# Nanobody substitutions against an RNA 2'-phosphotransferase

The target was RNA 2'-phosphotransferase from Aeromonas veronii, possibly a single domain of it. The site was a surface of strands and loops that brought together both ends of the chain and a middle segment.

Target sequence: MPPIALYHSTSPELARIILKDGLLPMGRQYVHLSIDIDTAIQVGRRKSNKPVLLQIETDGAMKNGTIFYRGNDIVWLANHISSEFIASHVQE

Starting nanobody: QVQLVESGGGLVQAGGSLRLSCAASGFTFSKQIMYWYRQAPGKEREWVAAINAGTGRTEYADSVKGRFTISRDNAKNTVYLQMNSLKPEDTAVYYCYVIVSGAYWGQGTQVTVSA

Predicted structure:
């Protein structure tokens, strides 16, 4: 059972795509999600100097068909997540 | 416009209880995870509790587990924090928080726990 929220941090350009089309593996087998905001920020710095934090609502995503796997103590994995369960830390 | 308004803070003796409320407006409350954070003087803001929208599933920081209970009333667009067995180290400004097309904080409510 994943936490009620998981986080993904990425570039502003990719965040706009994700908020429209959903979060996809993008060349990986799975999407990588962080258990907390600090972990997500550290991962996002590898992708951008000005990362955008995304929140994933996990109960809704699972009800909609997302499968979550535990990667380790701080990382979860998912096949894909519909944009309707993703909220942006950045306004508009 | 998203608004979060906390209330219910005050001065209480150690071992006492308080119930905080956060009235929310400007978004679909029933669809959002709601959070409580707190900030003690001179310290960084820290997460306290979260409650999911649909299932009402709850999560707590280790420092408050067993003492604090987060709950919500979707009919009233309100999230609550029941704080029992209060300790002086619980003294802080308590903030309601939501992520919905941006991150939004309430103005906070002061909780002071005297020895």

Numbering is sequential along each chain and follows no antibody scheme. All structures and outcomes were computed, and none was tested experimentally.

The nanobody's CDR1 lay over target Ile4, Ala5, Tyr7, Gln55 and Glu57, CDR2 met Met1 to Ile4 and Glu57 to Asp59, and CDR3 ran along Ala87 to Gln91. Substitutions were all in the nanobody. Each mutant was compared with the reference, the best design up to that point.

## 1. Tyr104Trp

Tyr104, in CDR3, rested against target Gln91. Tryptophan here was expected to enhance affinity, and the mutant became the reference. The larger ring also lay on Gln91, perhaps covering it more fully, although nanobody Ala50 lost its contact with target Ile4 and nanobody Tyr97 its hydrogen bond to target His89.

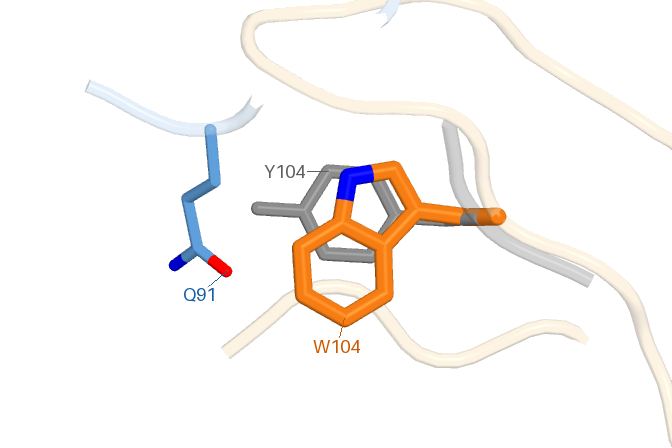
Tyr104Trp beside target Gln91, with the old side chain gray, the new one orange and target residues blue. In every panel, a dashed line is a polar contact in that particular model; the text goes by what most predictions agree on, which may be fewer bonds.

## 2. Ser101Arg

Ser101, in CDR3, only grazed target Ser88, Val90, Gln91 and Glu92. With arginine, predicted binding was essentially unchanged, so serine stayed. Nanobody Tyr97 recovered its bond to target His89, but the arginine remained peripheral and formed no salt bridge with Glu92.

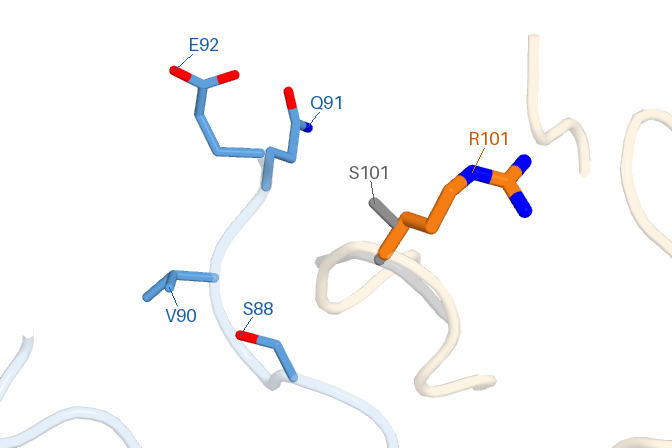
Ser101Arg with target Ser88, Val90, Gln91 and Glu92.

## 3. Ile51Leu

Ile51, in CDR2, made only glancing contact with target Ile4. Leucine brought a large predicted gain and was carried forward. It hardly touched Ile4 either, but neighboring Ala50 settled back onto that residue, while nanobody Asn52 stopped packing against target Ile4 and Asp59. Moving the side-chain branch away from the backbone may have reseated CDR2, though the contacts did not explain the size of the gain.

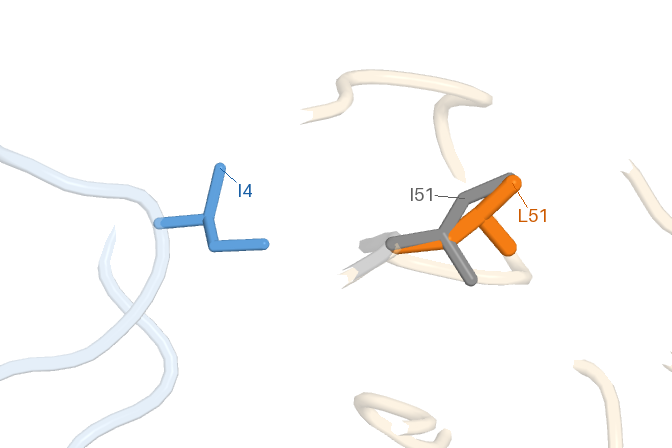
Ile51Leu near target Ile4.

## 4. Gly102Lys

Gly102, in CDR3, formed a main-chain hydrogen bond with target Ser88. The lysine mutant was a much poorer predicted binder and was dropped. Lys102 merely brushed Ser88 and His89, and both the Ser88 bond and the main-chain bond from nanobody Ala103 to His89 disappeared. A side chain probably disturbed this close backbone pairing.

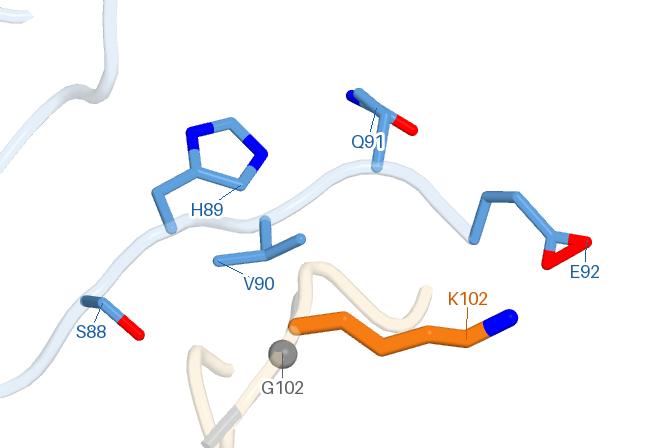
Gly102Lys with target Ser88 through Glu92.

## 5. Ile33Tyr

Ile33, in CDR1, sat against target Ile4, Ala5 and Glu57. The predicted effect of tyrosine was strongly negative, and isoleucine remained. No reliable binding arrangement emerged, so new contacts could not be read. The ring may have been too large for the space.

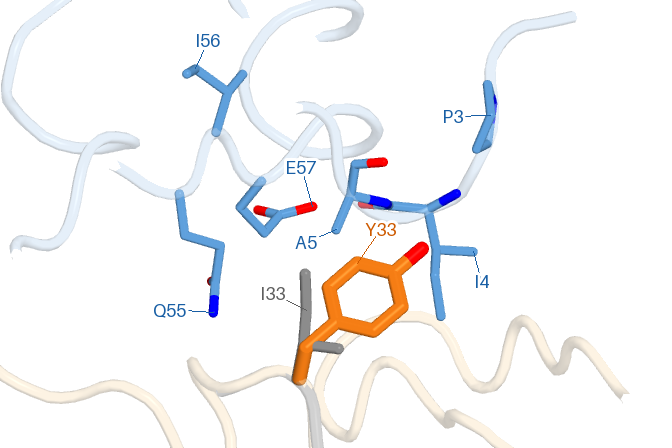
Ile33Tyr laid onto the earlier design's pose, with target Pro3 to Ala5 and Gln55 to Glu57.

## 6. Arg57Lys

Arg57, in CDR2, lay against target Met1 and Ile4, hydrogen-bonded to Thr58 and the backbone of Pro2 and Pro3, and formed a salt bridge with Asp59. With lysine the modelled interaction became much weaker, so arginine stayed.

Lysine kept the salt bridge and packed against Ile4 and Asp59, but lost Met1 and the bonds to Pro2, Pro3 and Thr58. Nanobody Asn52 also lost its bond to Asp59. Charge alone seemed insufficient: arginine's broad guanidinium group can donate hydrogen bonds to more widely spaced partners than lysine's amine can.

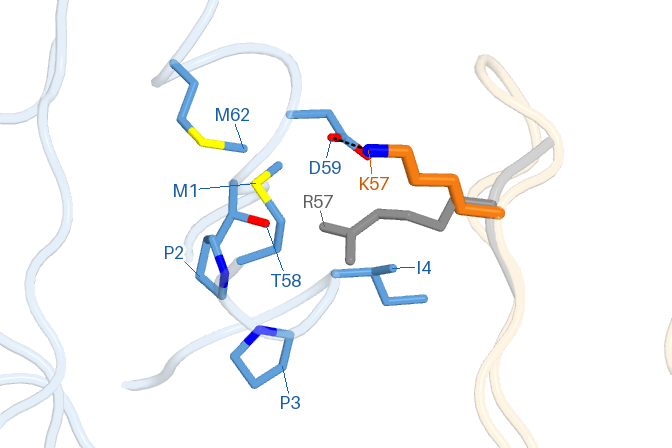
Arg57Lys with target Met1 to Ile4, Thr58, Asp59 and Met62.

## 7. Arg57Trp + Ile99Leu

Arg57 linked the target's N-terminus to Thr58 and Asp59, while Ile99, in CDR3, rested on target Gln55 and Ala87. The pair was expected to reduce affinity sharply and was not kept. The mutant could not be placed with confidence. Losing arginine's charge and hydrogen bonds was a plausible cause, given the lysine result, but Ile99Leu was never tested alone.

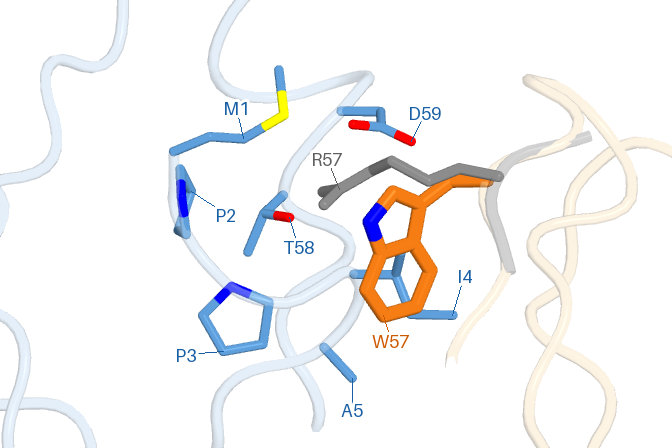
Arg57Trp laid onto the earlier design's pose, with target Met1 to Ala5, Thr58 and Asp59.

## 8. Ile33Gln + Glu59Met

Ile33 contacted target Ile4, Ala5 and Glu57. Nanobody Glu59, in CDR2, lay on target Pro3 and Ile4 and hydrogen-bonded to the Ile4 backbone. Replacing both gave a large predicted loss, and the reference stood. The binding geometry was uncertain. Glutamine brought polarity to a largely nonpolar contact, and methionine is a poor hydrogen-bond partner, so either could have contributed.

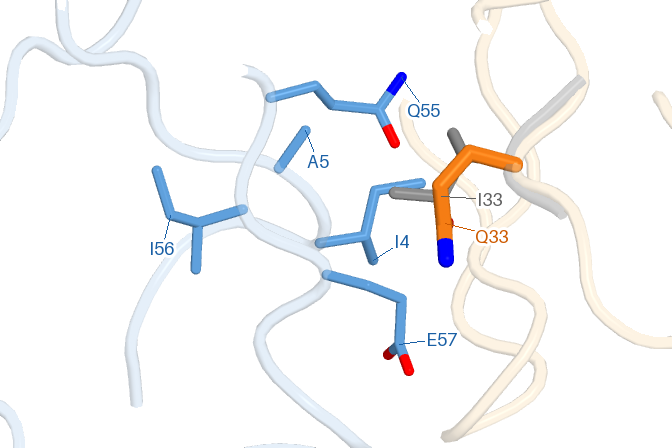
Ile33Gln laid onto the earlier design's pose, with target Ile4, Ala5 and Gln55 to Glu57.

## 9. Gly102Asp

Gly102 paired with the backbone of target Ser88. Aspartate made a far poorer predicted binder and was discarded. The Ser88 bond survived, but nanobody Ala103 again lost its main-chain bond to target His89. Since opposite charges fared alike, the presence of a side chain was the likelier problem.

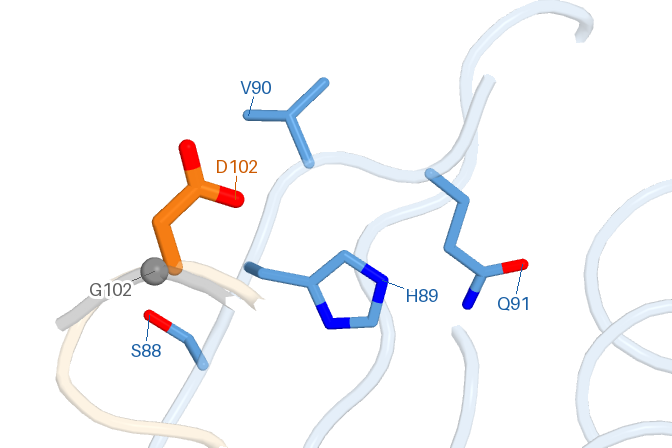
Gly102Asp with target Ser88 through Gln91.

## 10. Ala50Leu

Ala50, in CDR2, touched target Ile4. Leucine was expected to reduce affinity greatly, so alanine was retained. The larger side chain still packed on Ile4. Crowding was possible, but the contacts showed no clear cause.

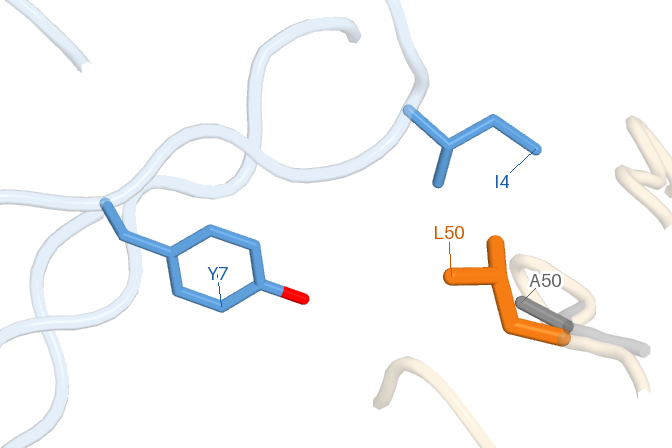
Ala50Leu with target Ile4 and Tyr7.

## 11. Gly102Phe

Gly102 held CDR3 against the main chain of target Ser88. Phenylalanine made the modelled interaction far weaker and was not adopted. Its ring reached target Val90 and Glu92, but the backbone bonds to Ser88 and His89 were lost. The new packing apparently could not compensate for the disrupted pairing.

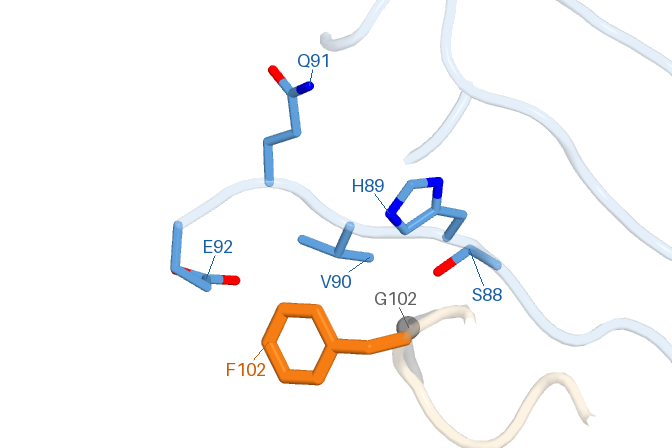
Gly102Phe with target Ser88 through Glu92.

## 12. Tyr97Leu + Ala103Ser

In CDR3, Tyr97 now only skimmed target Ile37, while Ala103 rested on target His89 and bonded to its backbone. The predicted effect was about neutral, and neither substitution was kept. Leu97 had no stable target contact. Ser103 preserved the main-chain bond and traded packing on His89 for another hydrogen bond to it, possibly an even exchange.

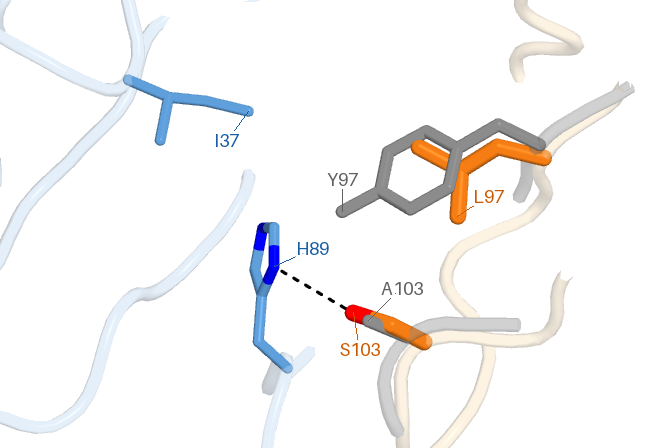
Ala103Ser and Tyr97Leu with target Ile37 and His89.

## 13. Tyr35Phe + Tyr97Asn

Tyr35, in CDR1, hydrogen-bonded to target Tyr7 and Gln55, and Tyr97 lay at the fringe near target Ile37. Predicted affinity hardly moved, leaving the reference in place. Phe35, lacking the hydroxyl, packed against target Ala5 and Gln55 instead. Asn97 found no lasting partner, and nanobody Ala50 left target Ile4. Ring packing may have offset the missing bonds, though the paired substitutions could have masked each other.

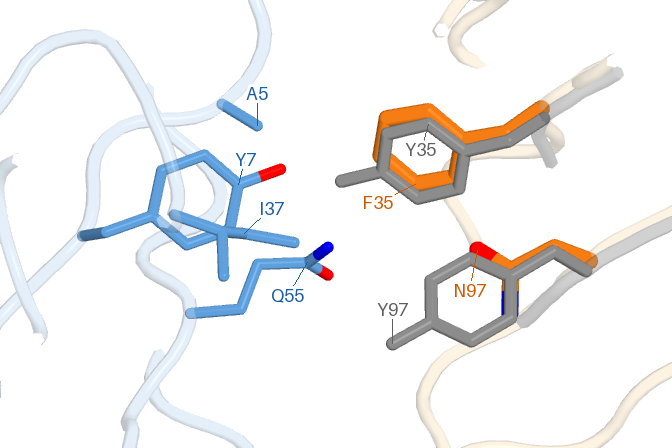
Tyr35Phe and Tyr97Asn with target Ala5, Tyr7, Ile37 and Gln55.

## 14. Tyr97Gln + Ser101Lys

Tyr97 was in slight contact with target Ile37, as was Ser101 with Ser88 and Val90 to Glu92. This mutant was a better predicted binder and became the reference.

Gln97 made no persistent target contact, and Lys101 stayed as peripheral as serine. Elsewhere, nanobody Tyr35 gained packing on target Gln55, Ala103 gained a backbone hydrogen bond to target Gln91, and Ala50 lost target Ile4. The benefit was probably indirect and could not be assigned to either substitution.

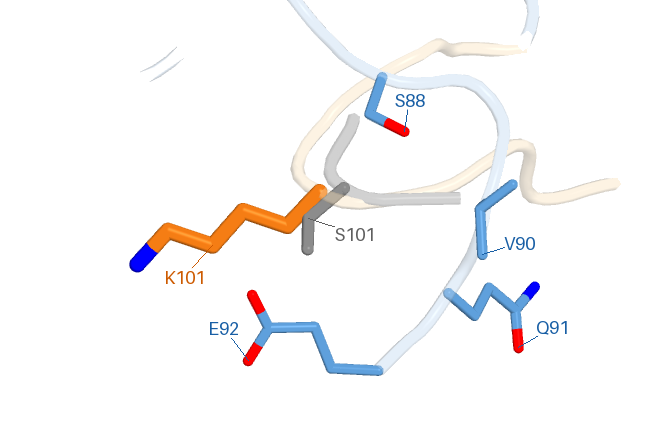
Ser101Lys with target Ser88, Val90, Gln91 and Glu92.

## 15. Leu51Tyr

Leu51 sat just within reach of target Ile4. Tyrosine caused a large predicted loss, so leucine stayed. Tyr51 had no stable target contact, and the nanobody shifted. Its Ile33 lost target Ala5 and gained Asp59, while its Tyr37 took over from Tyr35 in bonding to target Tyr7 and Gln55. The bulky ring may have altered how CDR2 packed within the nanobody.

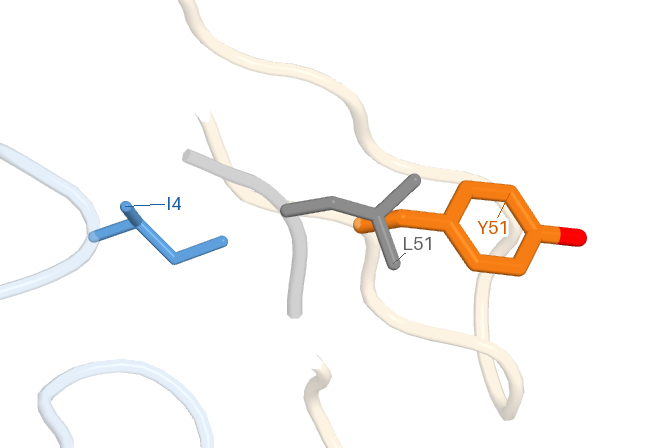
Leu51Tyr near target Ile4.

## 16. Ile33Met

Ile33 was nestled against target Ile4, Ala5 and Glu57. The predicted effect of methionine was strongly negative, and it was not retained. No dependable model of the complex resulted. Since methionine is also nonpolar, this and the earlier substitutions here suggested that isoleucine's compact, branched shape mattered.

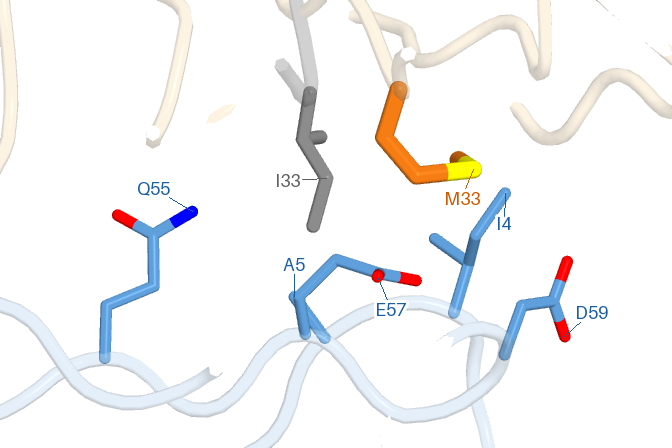
Ile33Met laid onto the earlier design's pose, with target Ile4, Ala5, Gln55, Glu57 and Asp59.

## The resulting design and what the target favored

The best design was mutant 14, carrying Ile51Leu + Tyr97Gln + Ser101Lys + Tyr104Trp. It was a far better predicted binder than the start, with a confidently modelled interface.

Final sequence: QVQLVESGGGLVQAGGSLRLSCAASGFTFSKQIMYWYRQAPGKEREWVAALNAGTGRTEYADSVKGRFTISRDNAKNTVYLQMNSLKPEDTAVYYCQVIVKGAWWGQGTQVTVSA

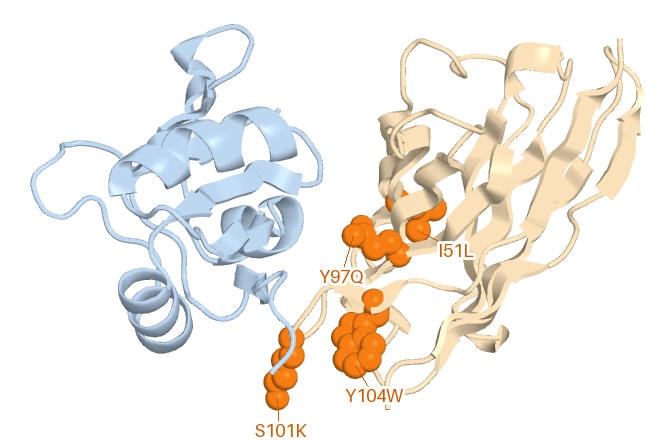
The final complex, with the target pale blue, the nanobody pale orange and side chains that differ from the start as orange spheres.

Around target Ile4 and Asp59, the predictions favored compact, branched Ile33, small Ala50, and Arg57 for both its charge and its hydrogen bonds. Nanobody Asn52, Thr55 and Glu59 supplied further polar contacts, and Ile99 covered target Gln55, Ala87 and His89, though none was varied alone. Along target Ser88 to Gln91, they favored Gly102 and a small residue at 103 for backbone pairing, followed by Trp104.

Leucine was preferred at nanobody position 51, apparently for indirect reasons. Position 35 accepted either tyrosine or phenylalanine in the contexts tried, and peripheral 97 and 101 tolerated variety, with glutamine and lysine favored together. The predictions argued against replacing Ile33 or Arg57, even conservatively, against added bulk at 50 or 51, and against a side chain at 102, whether basic, acidic or aromatic.